Scientist: The target is an ester cyclase, with this sequence: MENQKSKEELNKEVVVRWFTHFWGETVDLSIVDEIAAPDMLLKYSLHEPRNGREDIKAFMTDFRAAFPDLNFWGTADLIAEGDYVVGQWEGGGTHTGIAFGDFLAGSLPEATGRKMHFTGTTVLKVVDGKIVEEIGLDDGVTALTQLGLMKTV

The starting minibinder is: MSNEELELMIEEFEEFLDEKEKELNELKKQPKNSPETKDLIKGMLKMIKNLRIEAKSYKKSAKNATPDEIAKRIKRLKRYMERLQKFVEKLKAQ

Backbone model:
Amino acid sequence: MENQKSKEELNKEVVVRWFTHFWGETVDLSIVDEIAAPDMLLKYSLHEPRNGREDIKAFMTDFRAAFPDLNFWGTADLIAEGDYVVGQWEGGGTHTGIAFGDFLAGSLPEATGRKMHFTGTTVLKVVDGKIVEEIGLDDGVTALTQLGLMKTV
Amino acid sequence: MSNEELELMIEEFEEFLDEKEKELNELKKQPKNSPETKDLIKGMLKMIKNLRIEAKSYKKSAKNATPDEIAKRIKRLKRYMERLQKFVEKLKAQ
């Protein structure tokens, strides 16, 4: 009993490692080879969907080339049931790097100096210790407004 | 594109990053840097750190890459070199 973790507990551990090494302050993209499924879907409302390990690594490299201080962290305990893990998070970064064209709403020229800080909720599906889906709904209105790519009327 | 071409590109990319890090560290020493310029240099140095991580990942997985993956990696590394070179030149011209 005390030496055996539930599927949900194991899945939360996978997700904690993923958030730490992919989305966190100290990125290590080898985590993608270790725990992303070969066909993993990564989908956030701000960006085009990504499929597969190579596309996912490229997405994060592009993001961090524009926002070198990019960092996201959890704001509540993970919720898990069956194959699904849900996380609430916040974070962002400062646009001090290269030009960035990966937002669906528009692009940033080089080093605008603009800062974004926003929140979101993400659902991850974990199968046999591998993440097969990461689908998040981010507060894009806040992020894009802060970056000057959207304004209130 | 071949694994040998990718391995050579990764070596070139790593040498390029070493060169740009050196240039940025020299620019960092200039006493006339505005606070904005200091922040830009700091950001670019952190970006170089992140790009080394990607190069290491490509090196680690190079033997298993398909021809399409190899071509995409080479193109991406070239794009980063072009963008970083342009950005550093812009800082030098200030």

Colleague: All the structures and binding outcomes here are computed predictions, not experimental measurements.

Scientist: What does N3A do? Binder N3, in the first helix, has no lasting contact with the target.

Colleague: Predicted binding is unchanged, so the starting design stays. Alanine makes no steady contact either, which probably explains it, although binder K90 now rests against target E110.

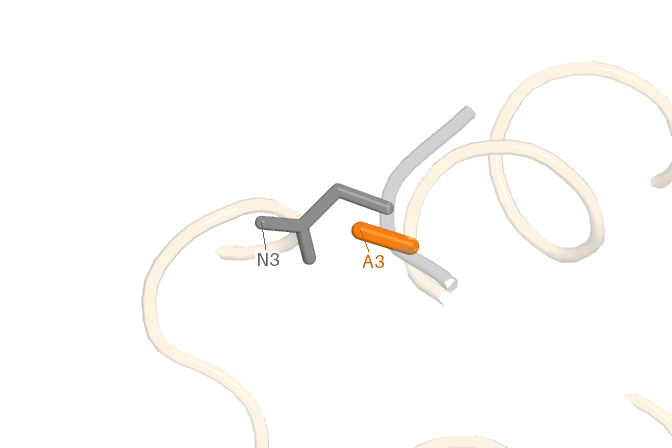
N3A, with no target residue near enough to draw; close-ups show old side chains in gray, new ones in orange and target residues in blue. Throughout, dashed lines are the polar contacts of just the one model drawn; the discussion ignores those that don't recur across predictions.

Scientist: And N50S? Binder N50, in the second helix, only grazes target V27, R64 and P68.

Colleague: That is a predicted loss, and we drop it. The mutant has no reliable placement on the target, so the contacts can't tell us why.

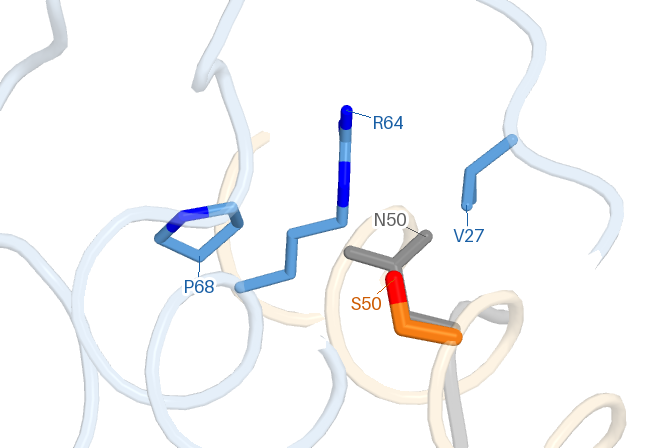
N50S beside target V27, R64 and P68.

Scientist: How about K46L/L51M/R76L? In the second helix, K46 rests on target P68 and L51 skims target T61. R76, in the third, lies against target A58 and forms a salt bridge with target D62.

Colleague: Predicted affinity decreases, so we keep the starting design. The binding arrangement becomes uncertain. Leucine cannot replace arginine's charge pairing, which may contribute, but no mutation is tested alone.

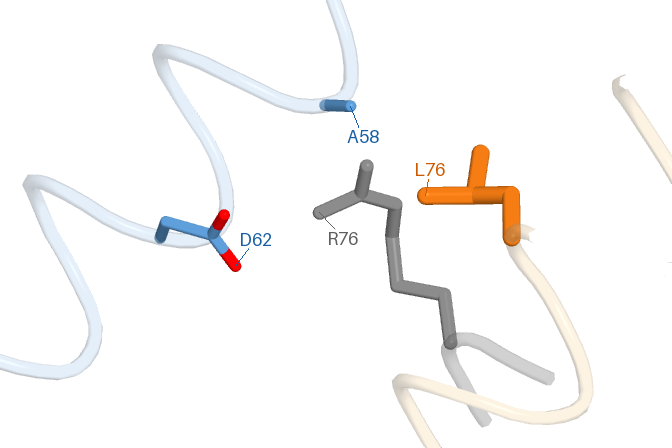
R76L beside target A58 and D62.

Scientist: What about N50W/E69N/F87W? Besides N50's light contacts, binder E69 brushes target E54, and binder F87 lies against target E110 and A111. Both sit in the third helix.

Colleague: The combination is predicted to destabilize the complex and is discarded. No dependable arrangement emerges. The bulky tryptophans might be hard to accommodate, but I can't separate their effects from that of E69N.

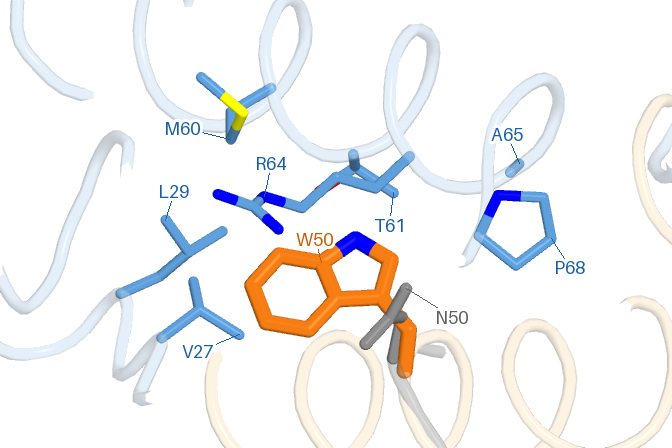
N50W among target V27, L29, M60, T61, R64, A65 and P68.

Scientist: Then L40I/M47A/N50T, all in the second helix? L40 grazes target T96 and A111, M47 lies across target A65, P68 and I98, and N50 has those same light contacts.

Colleague: It gives a large predicted gain and becomes the best design so far. I40 settles on target A111, A47 keeps only target A65, and T50 meets target T61. Binder M44 now reaches target I98, and binder L51 reaches target A65. Binder S57 loses its hydrogen bond to target K57, and binder E69 sits near the like charge of target E54. Trimming the methionine may let the helix seat more snugly, with branched isoleucine and threonine supplying compact packing, but the credit belongs to the set.

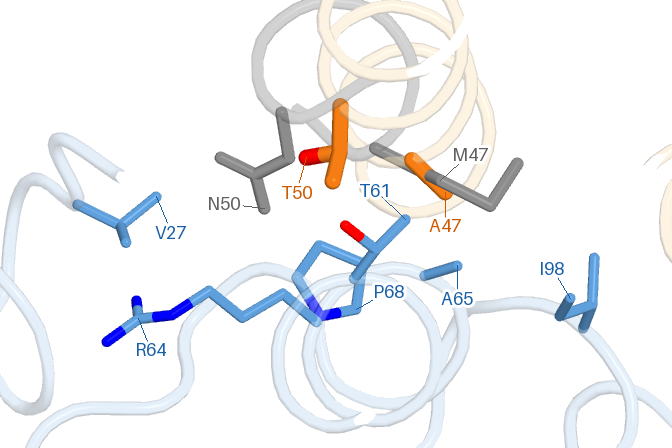
M47A and N50T among target V27, T61, R64, A65, P68 and I98.

Scientist: On that design, what does G43A do? Binder G43, in the same helix, just brushes target P68 and T96.

Colleague: Predicted binding is sharply reduced, so glycine stays. The new methyl group presses on target P68 and binder F87 picks up target G97, but binder K90 loses a salt bridge to target E110. Alanine usually suits a helix, so I suspect the approach here is too close for even a small side chain.

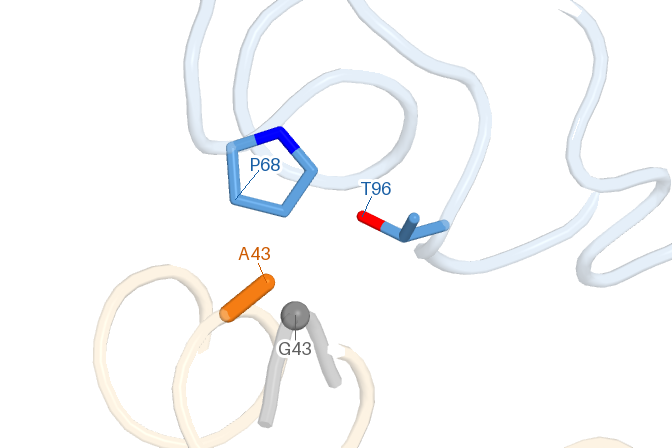
G43A beside target P68 and T96.

Scientist: And K86R? Binder K86, in the third helix, leans on target E110.

Colleague: Predicted affinity holds level, and we keep lysine. Arginine retains the packing and forms a salt bridge with target E110, while binder K90 loses its own. One charge pair seems simply to replace another.

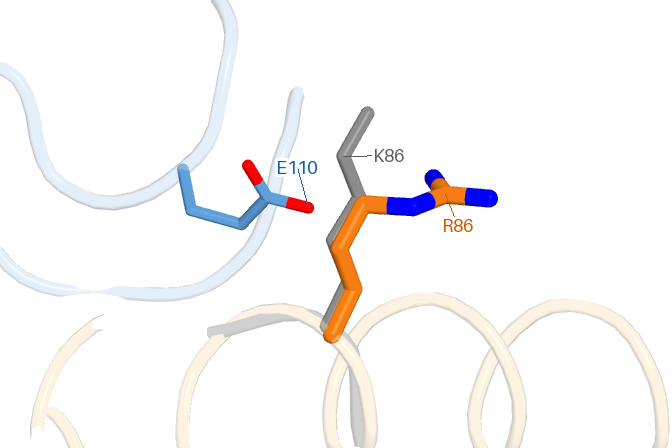
K86R beside target E110.

Scientist: What happens with R73Q? Binder R73, also in the third helix, forms a salt bridge with target E54.

Colleague: The mutation is predicted to destabilize the complex, so arginine stays. Glutamine finds no steady partner, and binder K86 slips off target E110. Binder E69 also leaves the vicinity of target E54, but any relief of repulsion apparently fails to offset the lost salt bridge.

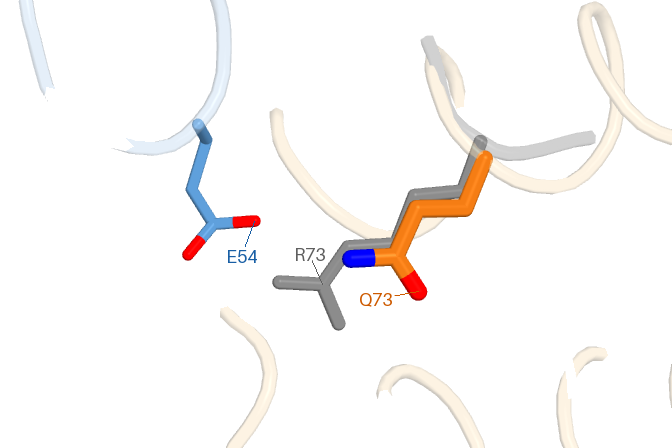
R73Q beside target E54.

Scientist: How does F87E fare? The binder's phenylalanine rests on target E110 and A111.

Colleague: Predicted affinity increases substantially, making this the best design so far. Glutamate keeps that packing and adds a hydrogen bond to the backbone of target A111. Binder T50 also gains target R64, while binder K86 leaves target E110. An acid beside E110 might look unfavorable, but the loop's backbone offers a polar partner that phenylalanine cannot use, and that likely drives the gain.

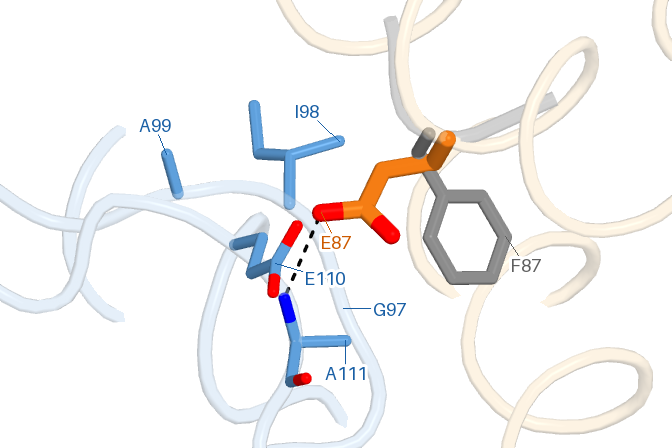
F87E among target G97, I98, A99, E110 and A111.

Scientist: With E87 in place, what about R79K? Binder R79, in the third helix, has no persistent target contact at this stage.

Colleague: There is no appreciable change in predicted binding, and it isn't adopted. Lysine does form a salt bridge with target D62. Perhaps that pair is too exposed to water to add much.

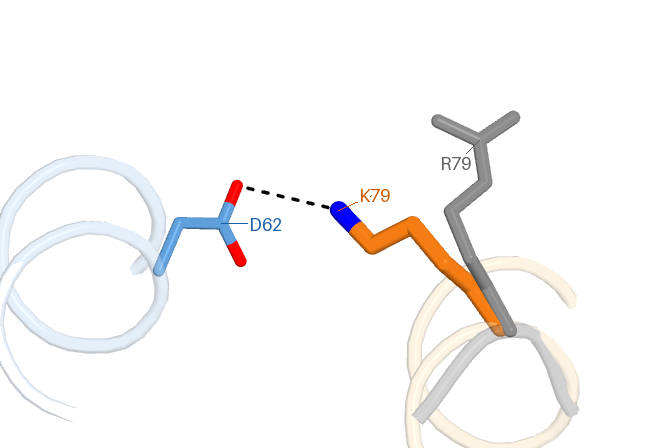
R79K beside target D62.

Scientist: And E5D/G43A/R79K? Binder E5, in the first helix, and R79 lack steady contacts, while G43 lightly touches target P68 and T96.

Colleague: That brings a large predicted loss, with no trustworthy placement, and we discard it. G43A is the likeliest cause, since it was damaging alone and R79K was neutral, though E5D has no separate test.

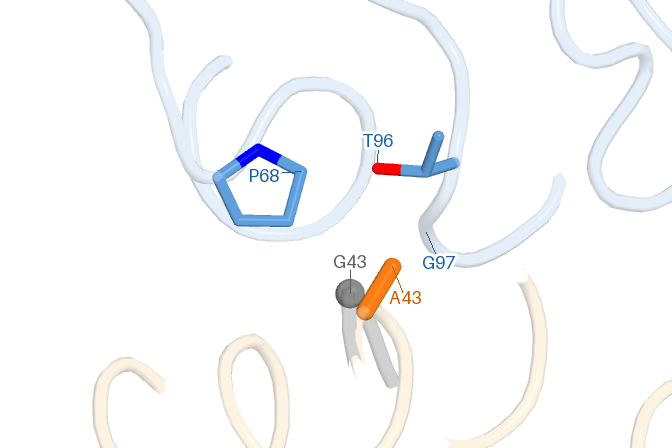
G43A beside target P68, T96 and G97.

Scientist: What does L84M do? Binder L84, in the third helix, sits against target I98.

Colleague: Predicted binding is essentially the same, so leucine stays. Methionine also sits against target I98, suggesting that either hydrophobic side chain can cover it.

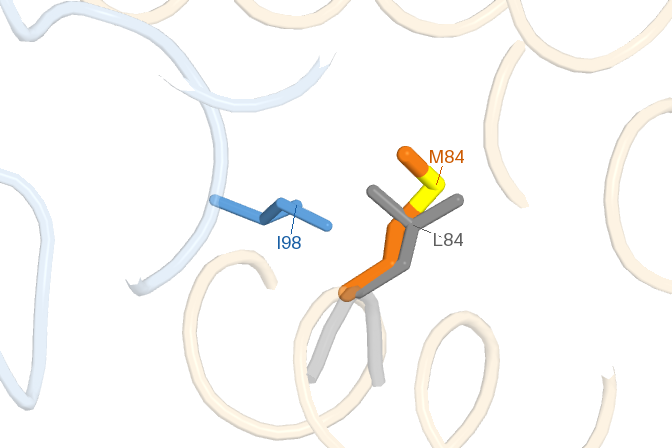
L84M beside target I98.

Scientist: How about A47P/L51N/L84E? Binder A47 and L51 both contact target A65, and binder L84 contacts target I98.

Colleague: The mutant is predicted to destabilize the complex severely and is set aside. Its placement is unreliable, so I can only reason from chemistry. Proline tends to disrupt a helix, and asparagine and glutamate put polar groups where nonpolar surfaces met. Any of them could be responsible.

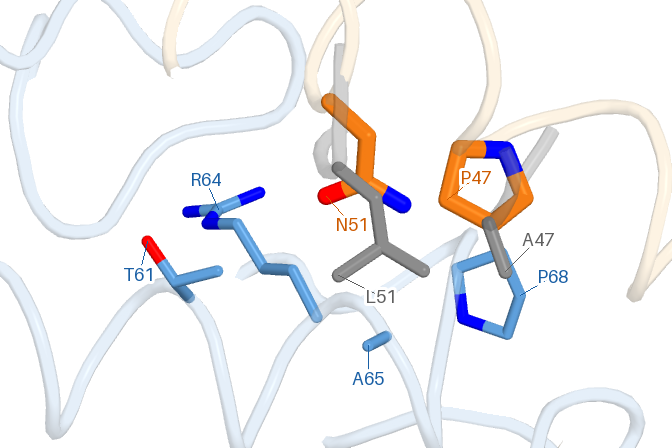
A47P and L51N, with the mutant laid onto the earlier design's pose, beside target T61, R64, A65 and P68.

Scientist: Then I40V/A47L/K90R? Binder I40 rests on target A111 and binder A47 on target A65, while K90, in the third helix, forms a salt bridge with target E110.

Colleague: Predicted affinity decreases steeply, so none is kept. V40 still meets target A111, and L47 reaches target I98 as well as A65, but R90 only skims target E110 and A111. Binder T50 loses target R64, binder L51 loses target A65, and binder E69 moves away from target E54. The larger residue at 47 may prop the helix away, though the lost salt bridge or shorter valine could also matter.

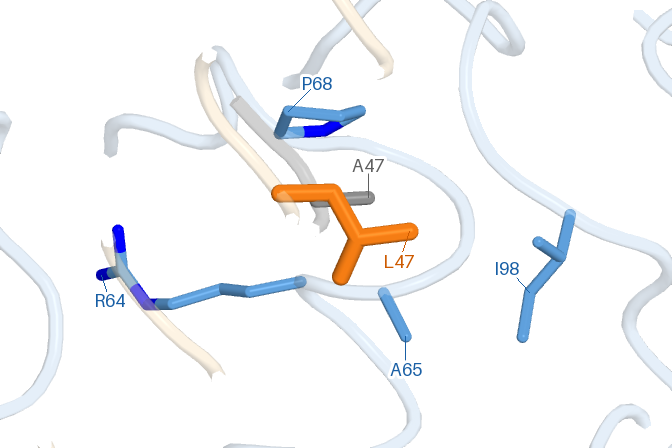
A47L among target R64, A65, P68 and I98.

Scientist: What about K86R in this background, where binder K86 has no steady target contact?

Colleague: Predicted binding is unchanged, and lysine remains. Arginine merely grazes target P109, so the position seems peripheral here.

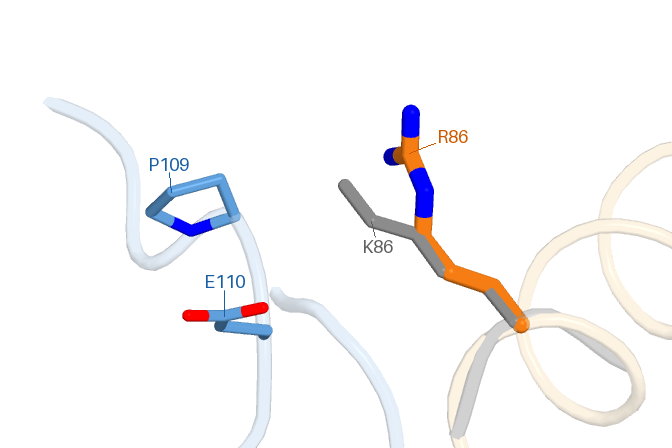
K86R near target P109 and E110.

Scientist: And R83W? Binder R83, in the third helix, lies along target I98 and A99 and hydrogen-bonds to the backbone of A99.

Colleague: It is a predicted loss, so arginine stays. Tryptophan lies on target G97 and I98 and hydrogen-bonds to target E110, but the binder shifts. Its T50 gains target L29, its L51 meets target T61, and its E54 hydrogen-bonds to that threonine. Meanwhile, binder I40 loses target A111, and binder M44 loses target G97 and I98. The new contacts apparently don't repay the lost backbone bond and loop packing.

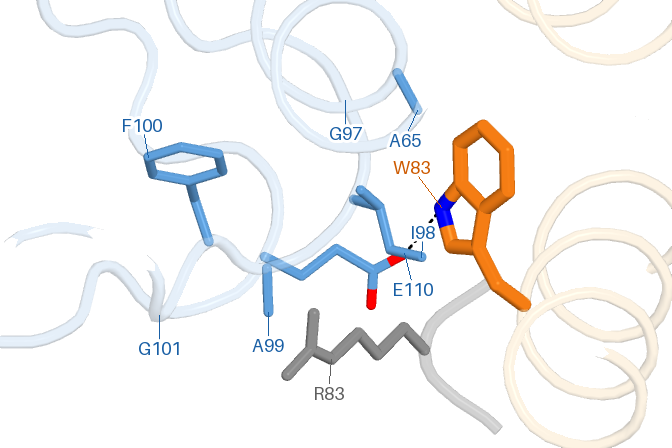
R83W among target A65, G97, I98, A99, F100, G101 and E110.

Scientist: Which design comes out best overall?

Colleague: The one carrying L40I/M47A/N50T/F87E, with a confidently modelled interface and much better predicted binding than the start: MSNEELELMIEEFEEFLDEKEKELNELKKQPKNSPETKDIIKGMLKAIKTLRIEAKSYKKSAKNATPDEIAKRIKRLKRYMERLQKEVEKLKAQ

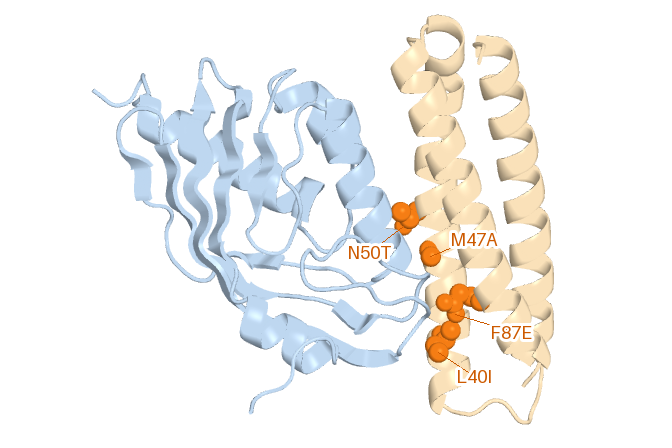
The final complex, with the target in pale blue, the binder in pale orange and side chains that differ from the start as orange spheres.

Scientist: So what does this target want from a binder?

Colleague: The predictions favor a close-fitting second helix. That means glycine at binder 43 near target P68 and, on evidence from combined mutations, alanine at 47 against target A65, threonine at 50 against target T61 and R64, and isoleucine at 40 against target A111. Binder M44 and L51 add hydrophobic packing on target I98 and A65, respectively.

In the third helix, they favor binder R73 paired with target E54, leucine or methionine at 84 on target I98, and side chains that hydrogen-bond to the loop backbone: binder R83 to target A99 and binder E87 to target A111. Binder Y80 bonds to target D62 and binder K90 pairs with target E110, though neither is tested alone.

Conservative swaps at binder 79 and 86 offer no predicted benefit. The predictions argue against alanine at 43, serine at 50, glutamine at 73 and tryptophan at 83, and more tentatively against bulk or proline at 47 and polar replacements at 51 and 84.